User: My target is a class I SAM-dependent methyltransferase, and I have a 63-residue minibinder for it. What site does it occupy?

Target: MGKRSSFERVERDYYPTPPEAVVPLLPHLAHGTMFAEPCAGDGALVRHLEAAGMSCLWASDIAPQAPDIAARDAYDGLHSAADSADFIITNPPWDRATLHRMIVTFSDERPTWLLFDADWIHTRQAAPYLPRLRKVVSVGRVKWIWGSPFTGKDNCAWHLFDKPDEAAVAVLVGRAA

Starting binder: EPFKGKKVFILVDPNEERFTLYYYDPDEGLVKVFEGPIIEEGIKKLAEILPDFTVEELKELMK

Reply: The binder's first strand pairs with the target's C-terminal stretch through backbone hydrogen bonds to Ala170, Leu172 and Gly174. Binder side chains cover target Val169 and Val171, and a patch including Ile121, Ala127 and Leu130. All structures and binding outcomes here are computed, not measured.

Residues numbered above 100 are the target's, and the others named are the binder's. Each mutant is built on and compared with the reference, the best design so far.

User: What happens with tyrosine in place of Pro14, phenylalanine in place of Tyr24 and tyrosine in place of Leu30?

Reply: Predicted affinity is about the same, so the reference stays. Tyr14 trades target Gly174 and Ala176 for Val173, while Phe24 still covers Ala127 and Leu130. Tyr30 gains a hydrogen bond to the Ile121 backbone and Asn15 loses one to Arg175, so gains and losses may cancel.

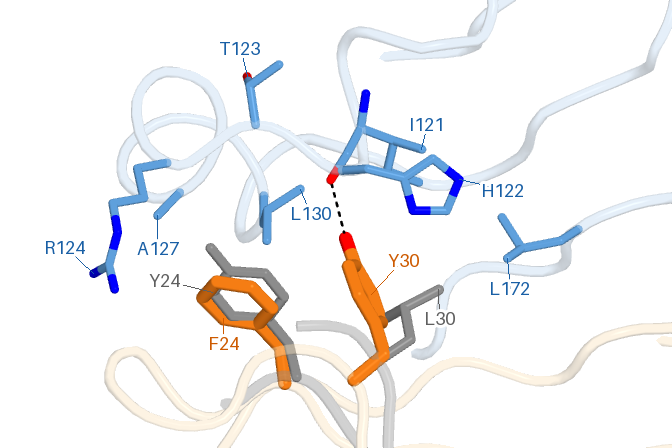
Phenylalanine in place of Tyr24 and tyrosine in place of Leu30, with old side chains gray, new ones orange, and target residues including Ile121, Ala127 and Leu130 blue. Throughout, dashed lines are the polar contacts of just the one model drawn; the description keeps to bonds found in a majority of the models.

User: And histidine in place of Phe9, with alanine in place of Phe53?

Reply: Predicted affinity decreases sharply, and the mutant has no reliable placement. In the reference, Phe9 touches target Ile121, Leu130, Leu133, Ala170 and Leu172, and Phe53 touches Val169. Losing hydrophobic packing at either position could be responsible.

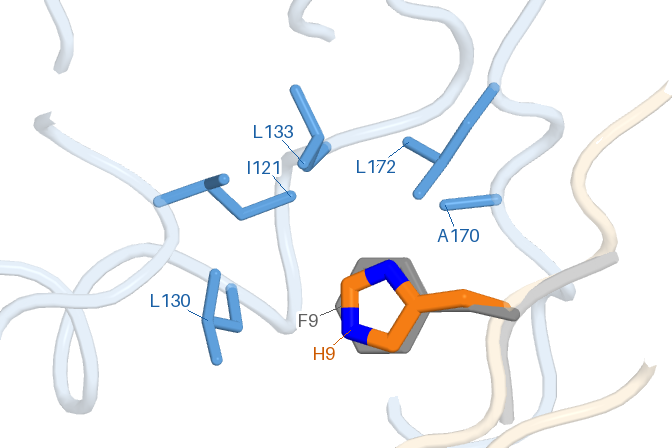
Histidine in place of Phe9, overlaid on the reference's pose, near target Ile121, Leu130 and Leu172.

User: What about methionine in place of Lys7, proline in place of Phe9 and threonine in place of Asp27?

Reply: These are expected to reduce affinity greatly, and the binder's position becomes uncertain. They remove the lysine that hydrogen-bonds to the target backbone, the Phe9 ring and the charge that pairs with target Arg124. Proline may also distort the strand.

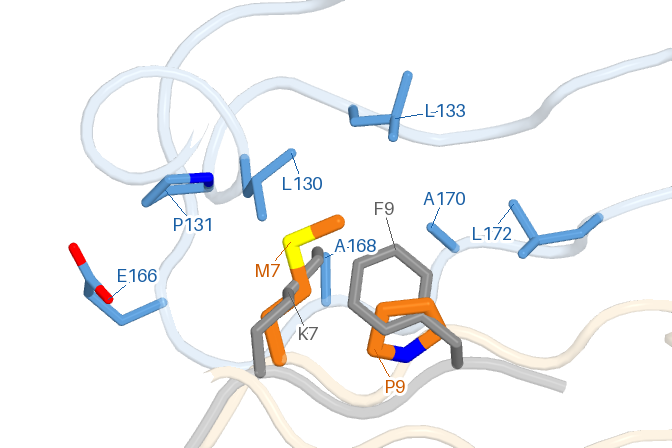
Methionine in place of Lys7 and proline in place of Phe9, near target Leu130, Leu133 and Ala170.

User: Leucine in place of Ile10?

Reply: Predicted affinity hardly moves, and Ile10 stays. Packing against target Val169 is lost, but the backbone bonds to Ala170 and Leu172 persist, suggesting that they matter more here.

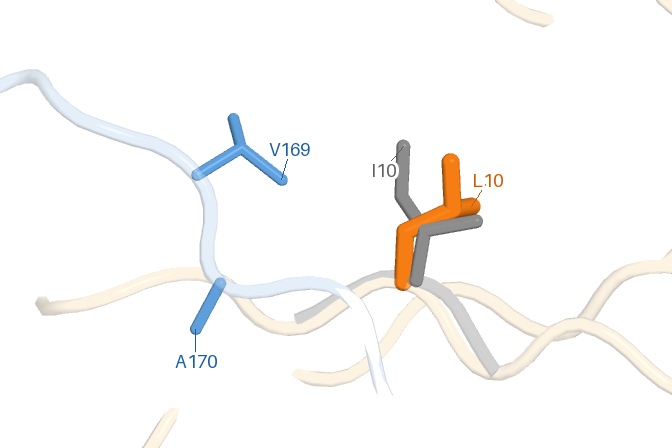
Leucine in place of Ile10, beside target Val169 and Ala170.

User: Tryptophan in place of Leu61?

Reply: This mutation is expected to reduce affinity. Both side chains reach target Val171 from the binder's second helix, so the contacts offer no clear reason.

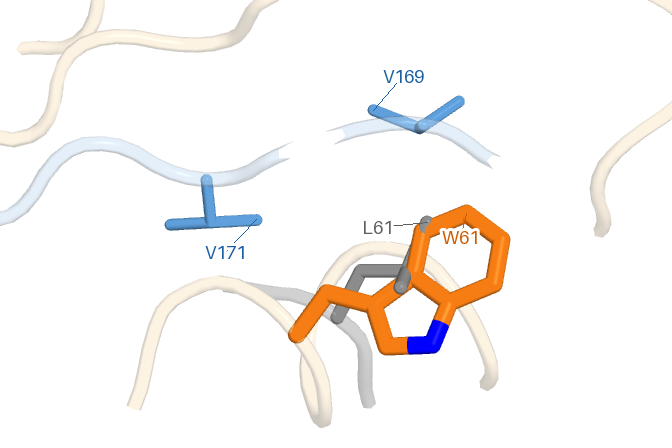
Tryptophan in place of Leu61, with target Val169 and Val171.

User: How about isoleucine in place of Phe9, glutamate in place of Asn15 and valine in place of Tyr24?

Reply: Predicted affinity decreases. Ile9 reaches only target Ala170 and Leu172, Val24 loses Ala127, and Glu15 lacks asparagine's hydrogen bonds to the Arg175 and Ala177 backbone. Any of these losses could contribute.

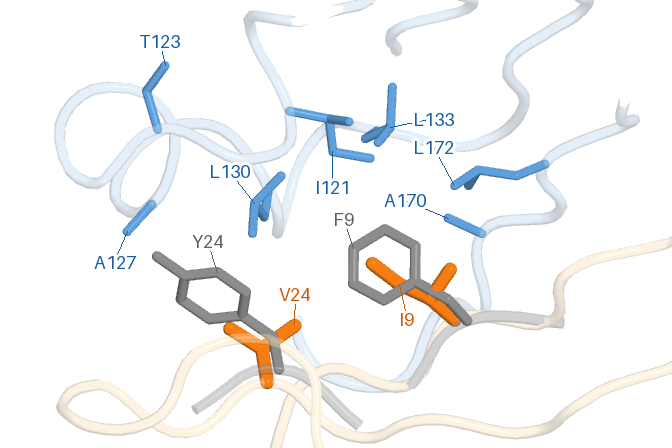
Isoleucine in place of Phe9 and valine in place of Tyr24, near target Ala127, Leu130 and Leu172.

User: Alanine in place of Leu11?

Reply: Predicted affinity increases greatly, and this mutant becomes the reference. In the pairing strand, Leu11 rests against target Leu172, which alanine only grazes. Less contact does not itself explain the gain, though removing leucine might let the strands settle together better.

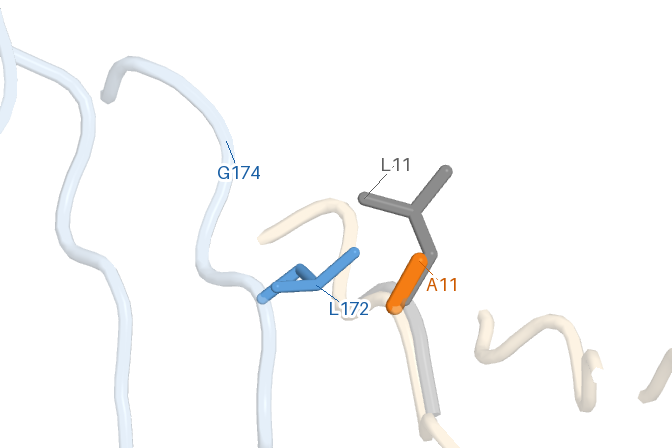
Alanine in place of Leu11, beside target Leu172 and Gly174.

User: Then phenylalanine in place of Ala11, with glycine in place of Tyr24?

Reply: The pair is expected to reduce affinity substantially. Phe11 meets target Leu172 and Gly174, but Gly24, in the second strand, gives up Ala127 and Leu130, and Phe9 also loses Leu130. Uncovering that patch and adding bulk at position 11 are both plausible causes.

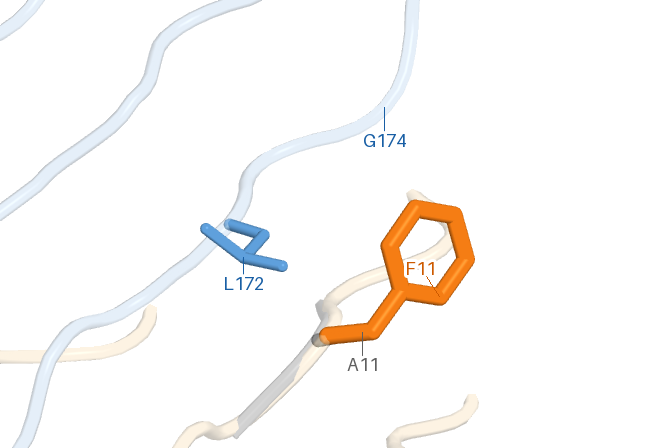
Phenylalanine in place of Ala11, with target Leu172 and Gly174.

User: Tyrosine in place of Phe53?

Reply: Expected affinity is essentially unchanged, so the mutation is not kept. This loop residue still lies against target Val169 and adds a hydrogen bond to its backbone, without evident benefit.

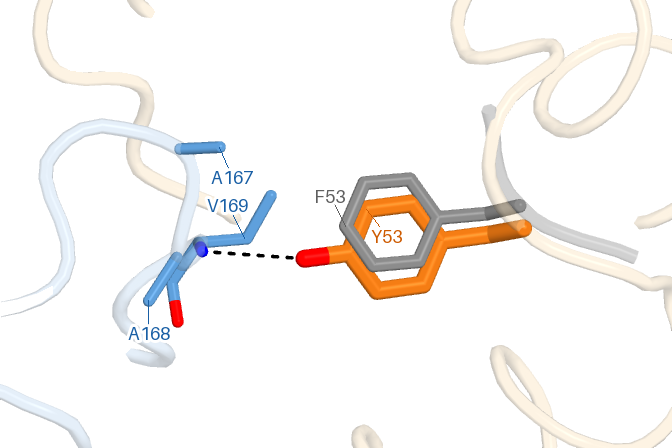
Tyrosine in place of Phe53, near target Ala167, Ala168 and Val169.

User: What of histidine in place of Ala11 and arginine in place of Lys63?

Reply: Predicted affinity holds steady, and so does the reference. Position 63 only brushes the target with either side chain. His11 restores packing against target Leu172, suggesting that size alone does not decide what suits position 11.

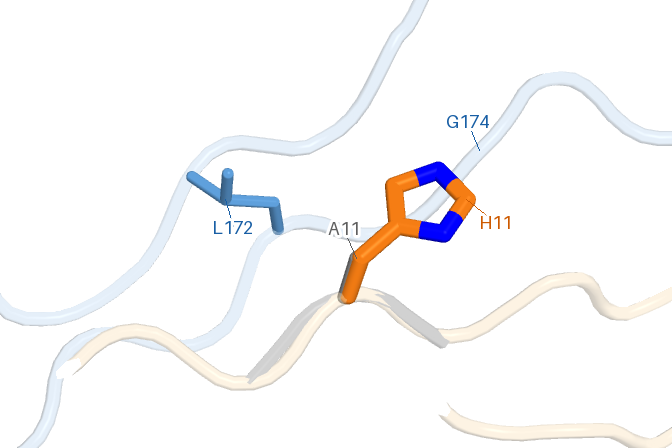
Histidine in place of Ala11, beside target Leu172 and Gly174.

User: Proline in place of Ala11?

Reply: Predicted affinity decreases steeply, with no dependable model of the complex. Proline restricts the backbone and lacks an amide hydrogen, so it probably disrupts the strand between Ile10 and Val12, which both bond to the target.

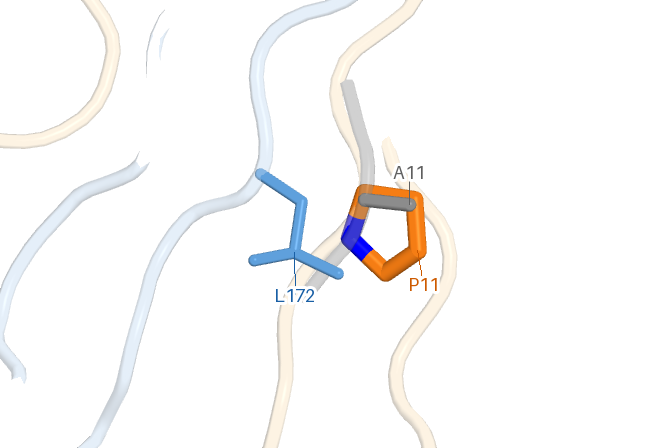
Proline in place of Ala11, next to target Leu172.

User: Glutamate in place of Ala11, aspartate in place of Asn15 and phenylalanine in place of Leu30?

Reply: Little change in affinity is expected, and none is carried forward. Glu11 contacts target Leu172, and Phe30 contacts Ile121 and His122. Perhaps offsetting this, Asp15 loses the hydrogen bond to Arg175, and Lys7 loses its bond to Leu130.

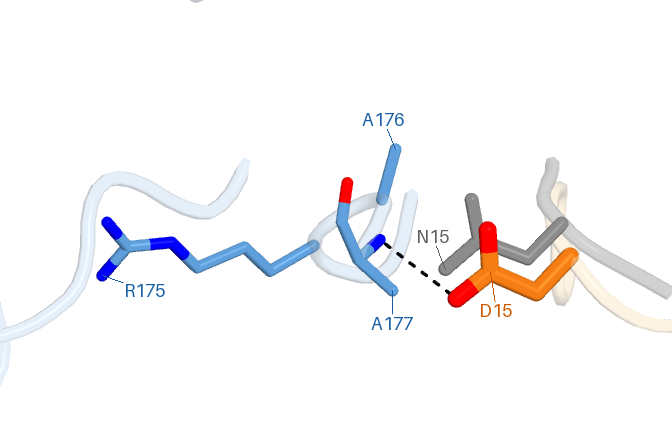
Aspartate in place of Asn15, with target Arg175, Ala176 and Ala177.

User: What about tyrosine in place of Phe9, lysine in place of Asn15 and leucine in place of Phe53?

Reply: Together they are expected to reduce affinity. Tyr9 loses target Ile121 and Leu130, possibly because its hydroxyl suits that nonpolar patch poorly. Lys15 keeps its packing but neither hydrogen bond, and Lys7 loses its bond to Leu130, so the cause may be shared. Leu53 retains Val169, and Pro14 gains Arg175.

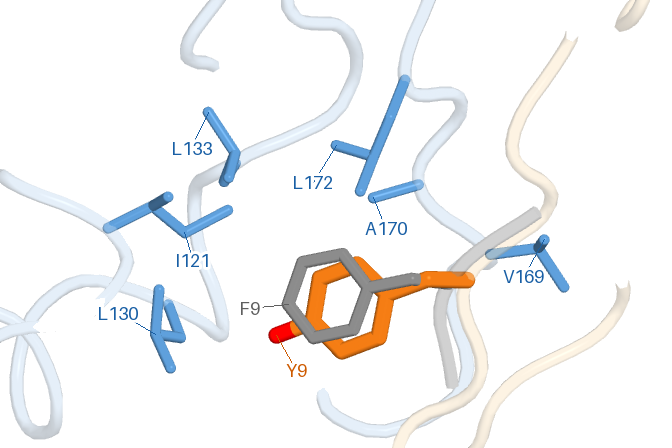
Tyrosine in place of Phe9, near target Ile121, Leu130 and Leu172.

User: Isoleucine in place of Ala11, with tryptophan in place of Pro26?

Reply: Predicted affinity decreases greatly. Ile11 adds packing against target Leu172, and Trp26 against Arg124 and Ala127 while keeping its backbone bond, so the contacts do not explain the drop. Isoleucine may share leucine's drawback, or the loop may need proline's rigidity.

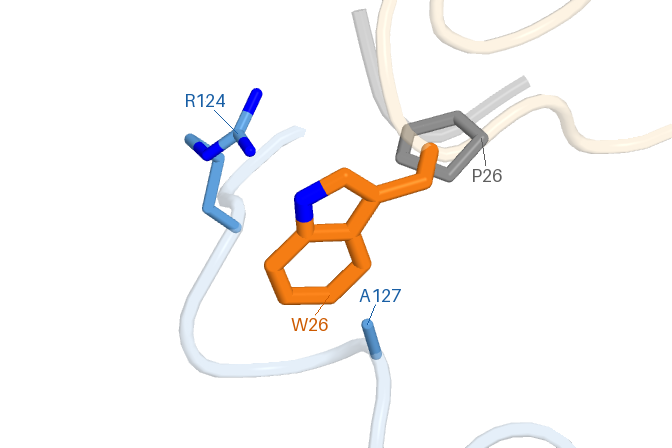
Tryptophan in place of Pro26, beside target Arg124 and Ala127.

User: Methionine in place of Val8, tyrosine in place of Phe53 and methionine in place of Leu61?

Reply: This combination is expected to enhance affinity and becomes the reference. All three converge on target Val169: Met8 keeps its contact, Tyr53 adds a bond to the backbone, and Met61 now reaches it as well as Val171. Binder Leu50 joins them. Flexible methionines may enclose the valine better, since Tyr53 alone makes little difference, but neither is tested separately.

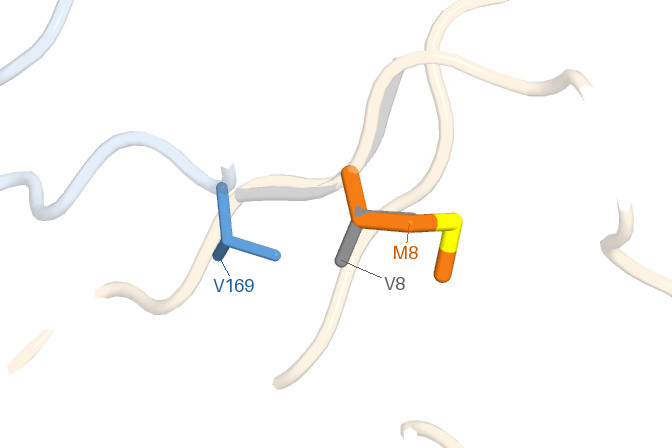
Methionine in place of Val8, next to target Val169.

User: Phenylalanine in place of Ile10 and histidine in place of Pro14?

Reply: A large decrease in affinity is predicted. Phe10 keeps its backbone bonds but loses target Val169, while His14 leaves Gly174 and Ala176. Phe9 loses Ile121, although Tyr24 gains a bond to Thr123 and Leu30 meets His122. Earlier mutants tolerate similar losses at positions 10 and 14, so these rings may instead be shifting the wider interface.

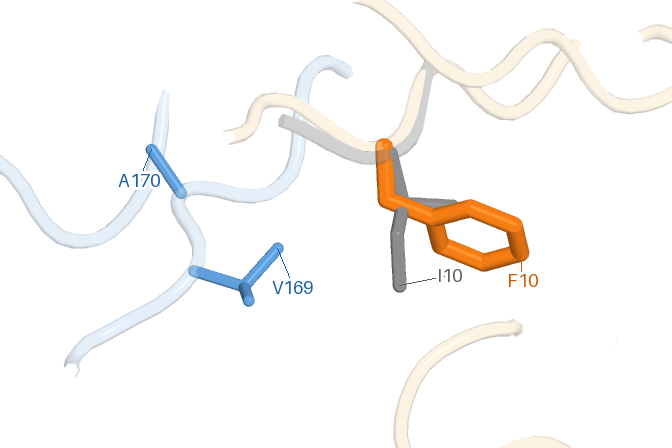
Phenylalanine in place of Ile10, with target Val169 and Ala170.

User: Phenylalanine in place of Leu30 and proline in place of Val55?

Reply: Predicted affinity increases, making this the reference. Leu30 scarcely reaches the target from the third strand, whereas Phe30 sits against Ile121. Phe9 gives up that residue, and Lys7 lets go of Leu130. Position 55 makes no lasting target contact before or after, but proline could influence the second helix, so either mutation may be responsible.

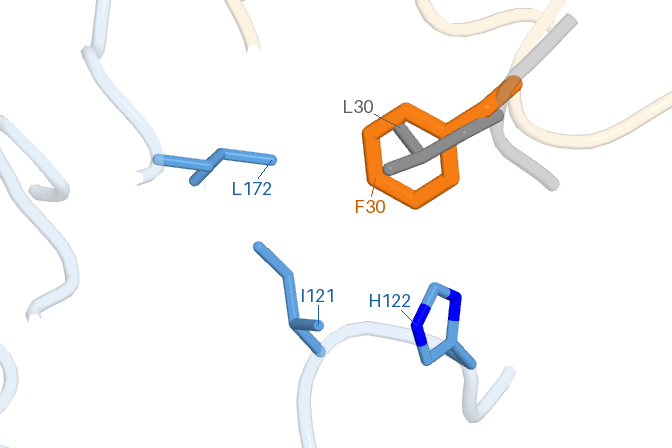
Phenylalanine in place of Leu30, near target Ile121, His122 and Leu172.

User: Which design is best overall?

Reply: That last mutant, whose predicted affinity is far above the starting binder's. It carries Met8, Ala11, Phe30, Tyr53, Pro55 and Met61.

Its sequence: EPFKGKKMFIAVDPNEERFTLYYYDPDEGFVKVFEGPIIEEGIKKLAEILPDYTPEELKEMMK

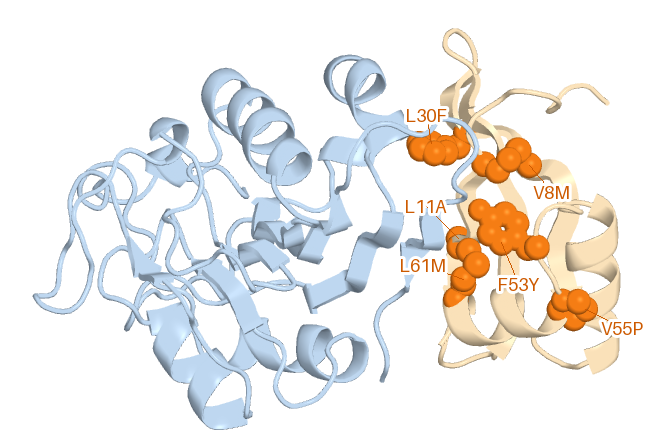
The final complex, with the target pale blue, the binder pale orange and side chains that differ from the start as orange spheres.

User: So what does this target want from a binder?

Reply: The predictions favor an undistorted strand whose positions 8, 10 and 12 pair with target Ala170, Leu172 and Gly174. Alanine at 11 gives the clearest gain, though histidine and glutamate appear tolerated in combinations.

Around that strand, they favor aromatic Phe9, Tyr24 and Phe30 over the target's Ile121, Ala127 and Leu130 patch, and Met8, Tyr53 and Met61 together around Val169. Polar Lys7 and Asn15 bond to the target backbone at either end.

They disfavor proline in the pairing strand, leucine at 11 and tryptophan at 61. With less certainty, because the mutations come in groups, they also argue against other large hydrophobic residues at 11, replacing Phe9, shrinking Tyr24, and combining phenylalanine at 10 with histidine at 14.